The binder covers a largely nonpolar surface on a rhodanese domain-containing protein from an Acidobacteriota bacterium. One helical stretch of this target offers glycine, alanine and valine residues bordered by acidic side chains, and another presents exposed phenylalanines. A strand and several loops complete the site. All structures and binding changes described here are computational predictions rather than experimental observations.

Target sequence: MDFILSISGEELYEAISRGNDFVLADICPAESFKPGLIPGAINLPWSQISELAEQVITSKDAEIVVFSTNWDAGATVACTVELIEMGYTNVRFYIRELNHLIETSRKFESVFKSSQIVAA

The starting design is a three-helix minibinder of 64 residues: MLTAEEVLEALEKIKNESDLSPEEKKDVQSYIDFFKEVIDFLKKTGKPSLIDLAIKIFIKMLFQ

Structure prediction before any mutation:
Amino acid sequence: MDFILSISGEELYEAISRGNDFVLADICPAESFKPGLIPGAINLPWSQISELAEQVITSKDAEIVVFSTNWDAGATVACTVELIEMGYTNVRFYIRELNHLIETSRKFESVFKSSQIVAA
Amino acid sequence: MLTAEEVLEALEKIKNESDLSPEEKKDVQSYIDFFKEVIDFLKKTGKPSLIDLAIKIFIKMLFQ
Repeated sequence: MDFILSISGEELYEAISRGNDFVLADICPAESFKPGLIPGAINLPWSQISELAEQVITSKDAEIVVFSTNWDAGATVACTVELIEMGYTNVRFYIRELNHLIETSRKFESVFKSSQIVAA
Repeated sequence: MLTAEEVLEALEKIKNESDLSPEEKKDVQSYIDFFKEVIDFLKKTGKPSLIDLAIKIFIKMLFQ
């Protein structure tokens, strides 16, 4: 639970370029999925992920990157949470705006800590 | 254990009560919107039991 749960766009591009030795899971609806558009990506539609994940990703230690071609950040993170709850131990997500969100949190870390958000 | 409502209340307080520029307030609002989107998705898809784990992930993102 203490590992970084996100991946930058640069890291993802490099991983794809060297060959997919990890699972790249697109959680978009099946009707939106375009086979071959993103090399090596498989479709795990968010509505079927609890049914399909164990059939398709048989190793709970597999490195998994979760993303969505329809850019649904809420669904992407929710599916990441669901995979973790199912026992997958090496799951990360990619969303387009993530670097900006992380930089924002670093600017406000002292403000967040002085609020009650950490104390609870 | 924090609830989703308590996290949102704290984020709104930070946005509104801190001495932030308009750009900084927009950045905090982006966190609020993102958090709401994840929580709403879990509720609407019948998975409210995952909300506590989602909160832990969000808090971890804030303090990386």

The binder's first helix lies near target Phe112, its second runs from target Phe108 past Val77 to Trp46, and its third crosses target Val81 and Phe93. Each variant is made from the best design so far and compared with it.

## Variant 1: positions 30, 38 and 50

The binder's serine 30 changes to isoleucine, valine 38 to tyrosine and leucine 50 to tyrosine. Ser30 only grazes target Leu101, Val38 rests on target Val77, and Leu50 lies against target Val81, Glu82 and Glu85.

The combination is predicted to impair binding severely. No reliable bound arrangement emerges, so there are no new contacts to inspect. The tyrosines may be too bulky to fit against the target helix, but no single mutation can be blamed.

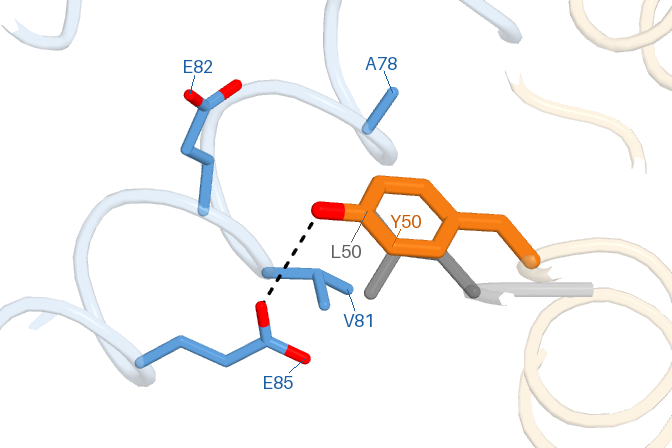
Leucine 50 to tyrosine is shown with the old side chain in gray, the new one in orange, and target Ala78, Val81, Glu82 and Glu85 in blue. Here and below, any dashes link polar atoms that lie close in one sampled model; a bond that most other predictions lack is treated as absent in the text.

## Variant 2: position 41

In the binder's second helix, phenylalanine 41 changes to leucine. The original ring covers target Trp46, Gly74, Ala75 and Ala78.

Predicted binding is about the same, and the mutation is not kept. Leucine reaches the same residues, suggesting that this patch does not require an aromatic partner. Nearby, binder Lys47 loses its salt bridge to target Glu82, while binder Ser49 gains a hydrogen bond to target Glu85.

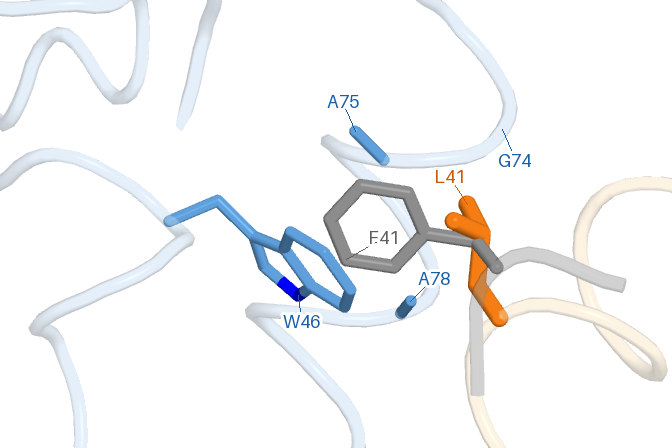
Phenylalanine 41 to leucine is shown beside target Trp46, Gly74, Ala75 and Ala78.

## Variant 3: position 37

Changing glutamate 37 to aspartate shortens a binder side chain that sits close to another negative charge, target Asp72.

The mutation is expected neither to help nor to hurt, and is set aside. Asp37 no longer approaches that charge and just brushes target Gly74. Any relief of repulsion appears too small to matter.

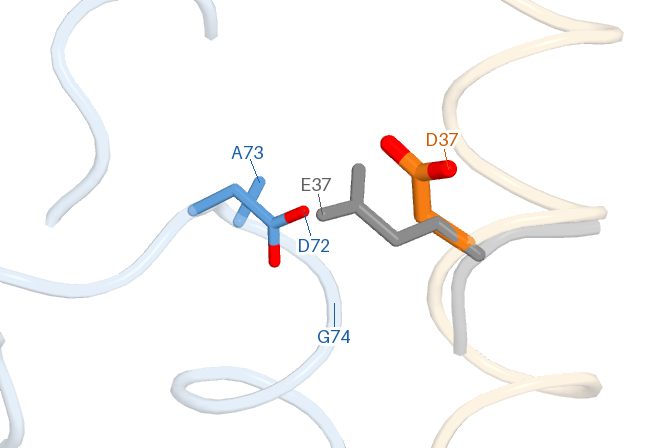
Glutamate 37 to aspartate is shown with target Asp72, Ala73 and Gly74.

## Variant 4: positions 38 and 45

Here the second helix carries valine 38 to tyrosine and threonine 45 to phenylalanine. Val38 contacts target Val77, and Thr45 contacts target Trp46.

This variant is expected to be a much weaker binder, and it cannot be placed on the target with confidence. It shares Tyr38 with variant 1, which suggests that a large ring there prevents the helices from approaching closely, although that mutation is never tested alone.

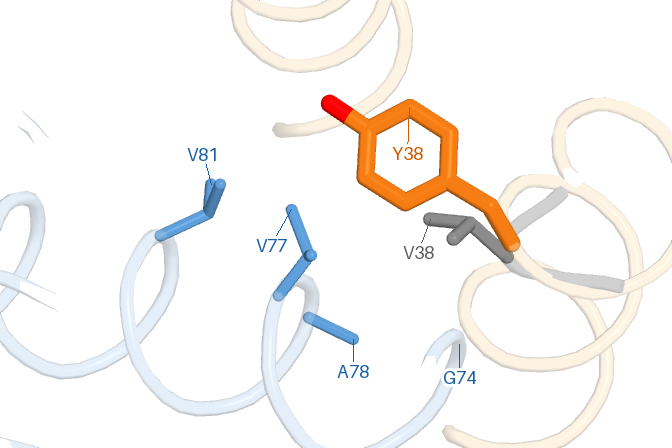
Valine 38 to tyrosine is shown against target Gly74, Val77, Ala78 and Val81.

## Variant 5: position 61

In the third helix, methionine 61 changes to tryptophan. The methionine leans on target Phe93.

Predicted binding hardly moves, so the starting design stays. Trp61 keeps that contact, reaches target Leu98 and forms a hydrogen bond to target Ser6. Losses elsewhere may offset these gains, including the salt bridge from binder Asp27 to target Lys107.

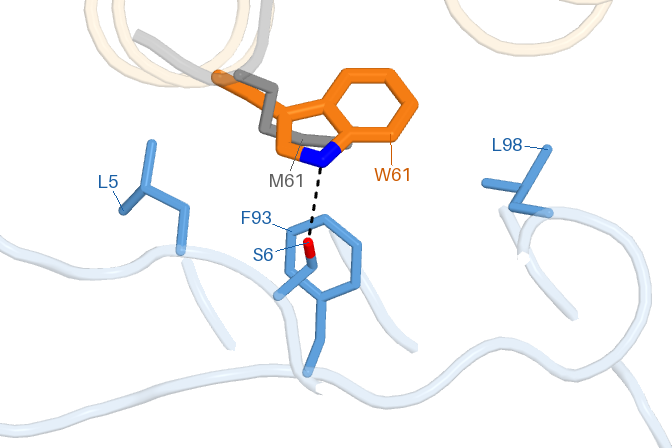
Methionine 61 to tryptophan is shown among target Leu5, Ser6, Phe93 and Leu98.

## Variant 6: positions 41 and 62

This variant combines phenylalanine 41 to glutamine with leucine 62 to tryptophan. Phe41 occupies the patch beside target Trp46, while Leu62, in the third helix, touches target Phe112.

The pair is expected to leave binding much as it was and is not retained. Gln41 still meets target Trp46 and Ala75, and Trp62 lies against target Ser105. Both positions seem tolerant, though opposing effects could be cancelling.

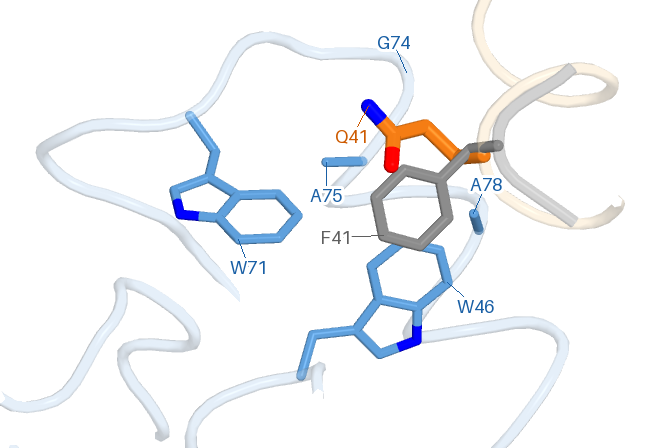
Phenylalanine 41 to glutamine is shown with target Trp46, Trp71, Gly74, Ala75 and Ala78.

## Variant 7: position 57

Changing isoleucine 57 to valine removes one carbon from a third-helix side chain that contacts target Leu5 and Val81.

The mutation is predicted to improve binding, and this becomes the best design so far. Val57 keeps target Val81 but no longer reaches Leu5, so the contacts alone do not explain the gain. Perhaps the smaller branched side chain lets the helix settle more comfortably.

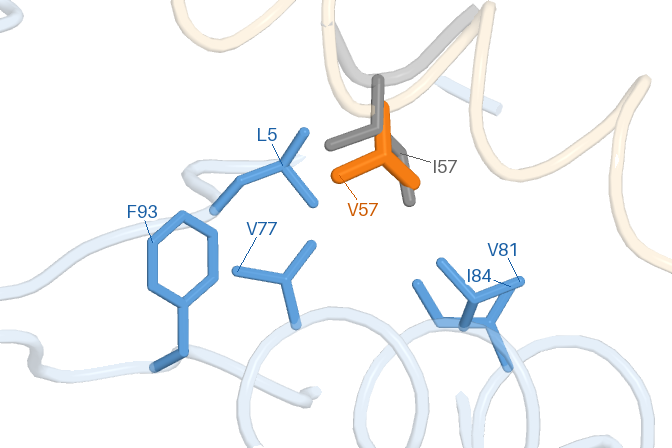
Isoleucine 57 to valine is shown among target Leu5, Val77, Val81, Ile84 and Phe93.

## Variant 8: positions 11, 27 and 50

Each helix receives a mutation: leucine 11 to phenylalanine, aspartate 27 to glutamate and leucine 50 to valine. Leu11 touches target Phe112 and Ile117, and Leu50 touches target Glu82 and Glu85. Asp27 contacts target Thr104, with a hydrogen bond to His100 and a salt bridge to Lys107.

Together they are expected to hurt binding greatly, and no dependable complex is predicted. Added bulk at position 11 or poorer packing at position 50 could be responsible, but the effects cannot be separated.

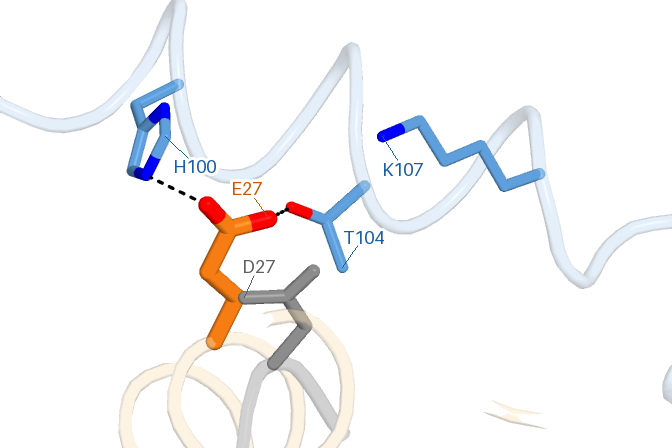
Aspartate 27 to glutamate is shown near target His100, Thr104 and Lys107.

## Variant 9: positions 14 and 34

Isoleucine 14 changes to leucine in the first helix, and phenylalanine 34 to leucine in the second. Ile14 rests on target Val111 and Phe112, while Phe34 meets target Ala73, Val77, Ile95 and Leu101.

The variant is expected to be a stronger binder, and both mutations are carried forward with Val57. Leu14 adds target Phe108, Leu34 gives up only target Leu101, and binder Val38 now also reaches target Gly74 and Ala78. A closer fit between helices is a plausible reason, though either mutation could supply the benefit.

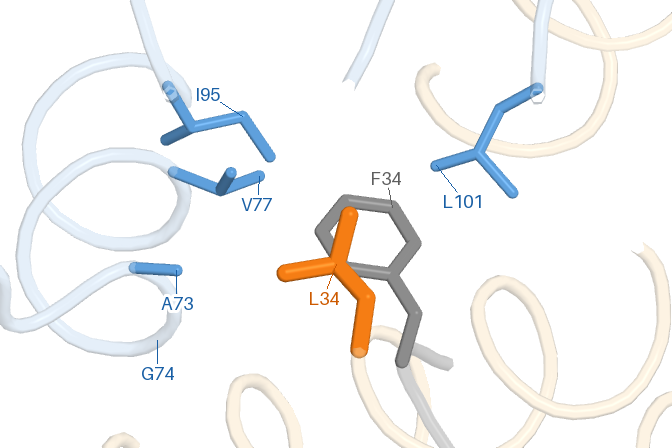
Phenylalanine 34 to leucine is shown with target Ala73, Gly74, Val77, Ile95 and Leu101.

## Variant 10: position 19

Aspartate 19 changes to glutamate in the loop after the binder's first helix, where it has no lasting contact with the target.

No appreciable change in binding is predicted, and Asp19 stays. Glutamate also remains clear of the target, so preserving the charge here probably leaves little to alter.

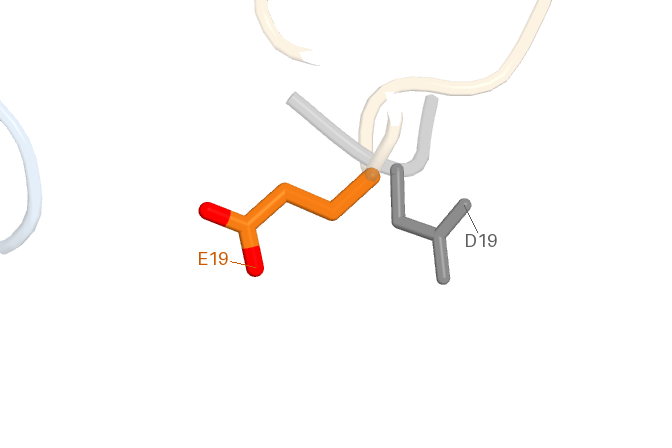
Aspartate 19 to glutamate is shown with no target residue close enough to draw.

## Variant 11: position 5

In the first helix, glutamate 5 changes to aspartate. Glu5 makes no persistent target contact.

Binding is expected to be similar, and the mutation is dropped. Asp5 does not engage the target either. A salt bridge between binder Glu24 and target Lys107 disappears, hinting that this pairing contributes little.

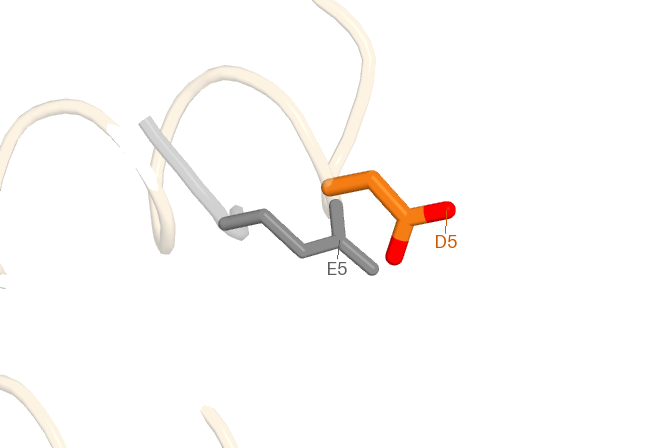
Glutamate 5 to aspartate is shown without target residues, as none lies nearby.

## Variant 12: positions 50, 62 and 63

The third helix takes leucine 50 to isoleucine, leucine 62 to tyrosine and phenylalanine 63 to leucine. Leu50 contacts target Glu82 and Glu85, and Leu62 contacts target Ser105 and Phe112. Phe63 spreads across target Glu109, Phe112, Lys113 and Val118.

These mutations are predicted to impair binding and are discarded. Ile50 adds target Val81 and Tyr62 adds target Phe108 and Glu109, but Leu63 retains only Glu109. Binder Leu14 also loses target Phe112. The rearranged packing around the target's phenylalanines may fit less well despite the new contacts.

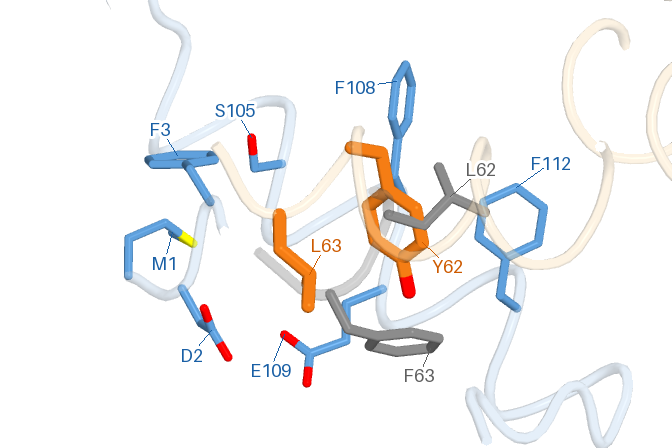
Leucine 62 to tyrosine and phenylalanine 63 to leucine are shown with target residues including Ser105, Phe108, Glu109 and Phe112.

## Variant 13: position 61

Changing methionine 61 to leucine replaces the flexible side chain against target Phe93 with a branched one of similar size.

Predicted binding is essentially unchanged, so the variant is not adopted. Leu61 touches target Phe93 and Leu98. As tryptophan also suggested, this site seems to accept several hydrophobic shapes.

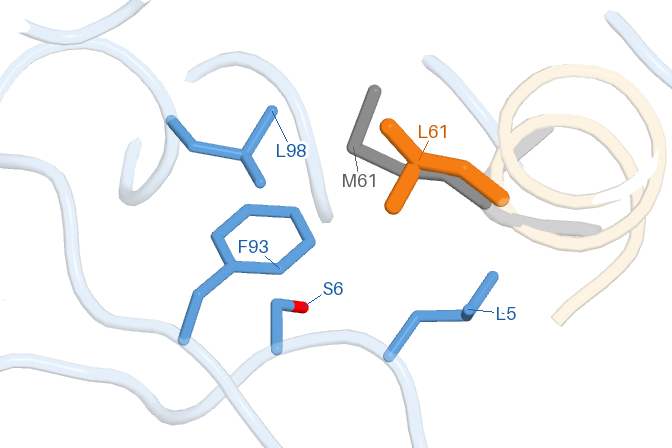
Methionine 61 to leucine is shown beside target Leu5, Ser6, Phe93 and Leu98.

## Variant 14: positions 61 and 62

Methionine 61 to leucine is now paired with leucine 62 to arginine. Met61 contacts target Phe93, and Leu62 contacts target Ser105 and Phe112.

The variant is expected to bind about as well as the best design so far, which stays in place. Leu61 shifts to target Leu5, and Arg62 keeps only target Ser105. Arginine's long side chain may allow some packing while its charge stays exposed to water.

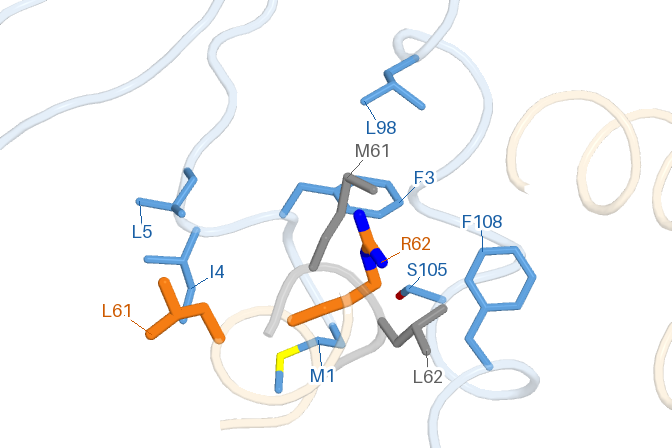
Leucine 62 to arginine and methionine 61 to leucine are shown with target residues including Leu5, Leu98, Ser105 and Phe108.

## Variant 15: position 53

Leucine 53 changes to phenylalanine in the third helix. The leucine sits against target Val81, Ile84 and Glu85.

This mutation is expected to hurt binding and is not kept. Phe53 touches the same residues, so the contacts offer no clear explanation. A rigid, flat ring may suit this helical surface less well than leucine does.

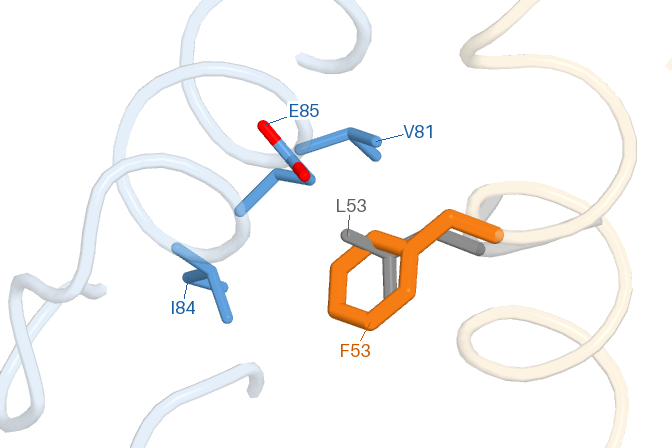
Leucine 53 to phenylalanine is shown against target Val81, Ile84 and Glu85.

## Variant 16: positions 27, 40 and 61

The mutations are aspartate 27 to glutamate, aspartate 40 to asparagine and methionine 61 to leucine. In the best design so far, Asp27 touches only target Thr104, Asp40 in the same helix has no stable target contact, and Met61 meets target Phe93.

The combination is predicted to improve binding, and all three are carried forward. Glu27 lies along target Asn99, His100, Leu101 and Thr104, forming hydrogen bonds to Thr104 and the Leu101 backbone. Asn40 stays off the interface, and Leu61 adds target Leu98.

Since Leu61 alone made little difference, glutamate's longer reach is a likely contributor, although it is not isolated. Its presence in variant 8 shows that it cannot guarantee a favorable prediction.

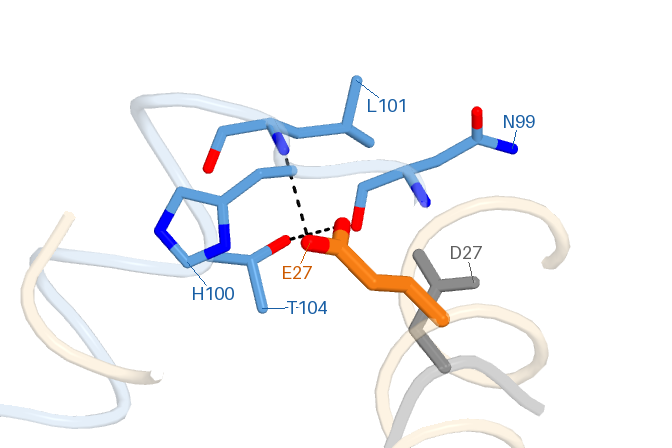
Aspartate 27 to glutamate is shown beside target Asn99, His100, Leu101 and Thr104.

## Variant 17: positions 31 and 37

In the second helix, tyrosine 31 changes to histidine and glutamate 37 to alanine. Tyr31 contacts target Leu98 and Phe108 and forms a hydrogen bond to His100. Glu37 lies near target Asp72 and accepts a hydrogen bond from the Gly74 backbone.

Little change in binding is predicted, and neither mutation is retained. His31 keeps the same neighbors without the hydrogen bond, while Ala37 scarcely reaches target Gly74. Removing charge repulsion may compensate for the lost bonds.

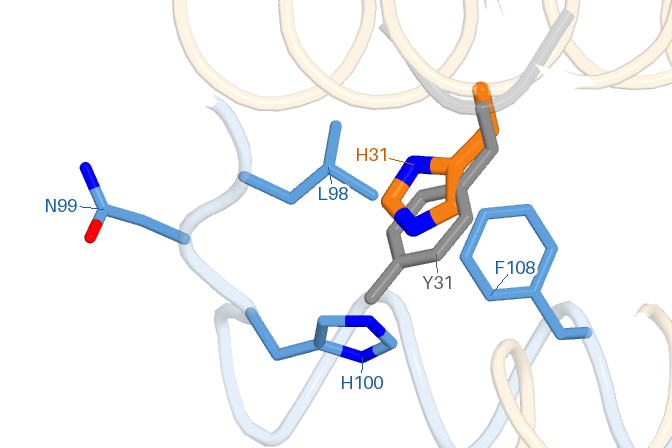
Tyrosine 31 to histidine is shown with target Leu98, Asn99, His100 and Phe108.

## Variant 18: position 63

Phenylalanine 63 changes to methionine at the end of the third helix. Its ring contacts target Phe108, Glu109 and Phe112, and its backbone forms a hydrogen bond to target Ser105.

The variant is expected to be a comparable binder, and Phe63 stays. Met63 retains only target Glu109, so the ring's contacts may matter less than their extent suggests.

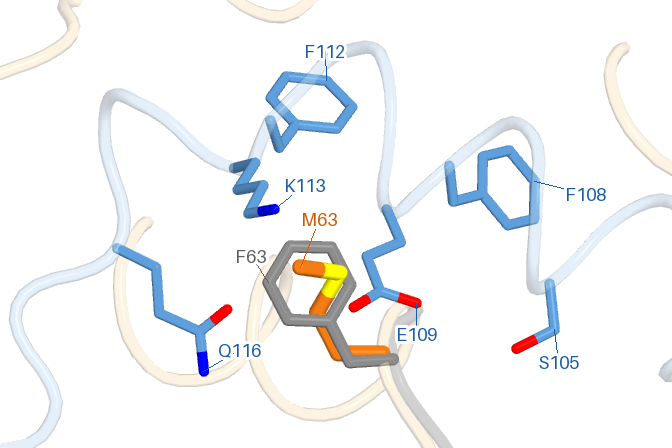
Phenylalanine 63 to methionine is shown with target residues including Ser105, Phe108, Glu109 and Phe112.

## The resulting design

Variant 16 is the best overall: MLTAEEVLEALEKLKNESDLSPEEKKEVQSYIDLFKEVINFLKKTGKPSLIDLAIKVFIKLLFQ

It carries isoleucine 14 to leucine, aspartate 27 to glutamate, phenylalanine 34 to leucine, aspartate 40 to asparagine, isoleucine 57 to valine and methionine 61 to leucine. It is expected to be a much stronger binder than the starting design, and its interface is modelled with confidence.

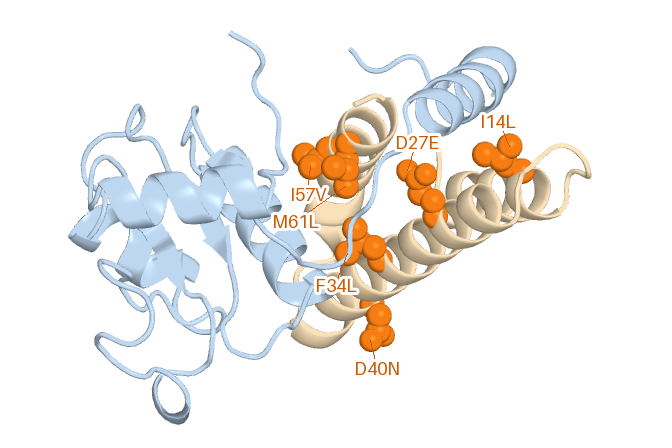
The final complex is shown with the target in pale blue, the binder in pale orange and the side chains that differ from the start as orange spheres.

## What this target wants from a binder

Along the target helix bearing Val77 and Val81, the predictions favor modestly sized aliphatic side chains: leucine at binder positions 34, 50 and 53, and valine at 38 and 57. New aromatic rings here are best avoided. The evidence is direct for Phe53, while Tyr38 and Tyr50 appear only in unfavorable combinations.

Target Phe108 and Phe112 form another hydrophobic patch, covered in the best design by binder residues including Leu11, Leu14, Leu62 and Phe63. Beside it, the favored design uses binder Glu27, a hydrogen-bond acceptor long enough to reach the target's Leu101 backbone and Thr104.

The predictions are more permissive at binder position 41, against target Trp46, and at position 61, where several hydrophobic side chains suit target Phe93. Binder positions 62 and 63 each tolerate some substitutions, although changing both along with position 50 is unfavorable. Conservative changes away from the interface bring no predicted gain by themselves, and a well-fitting side chain appears to count for more than added bulk.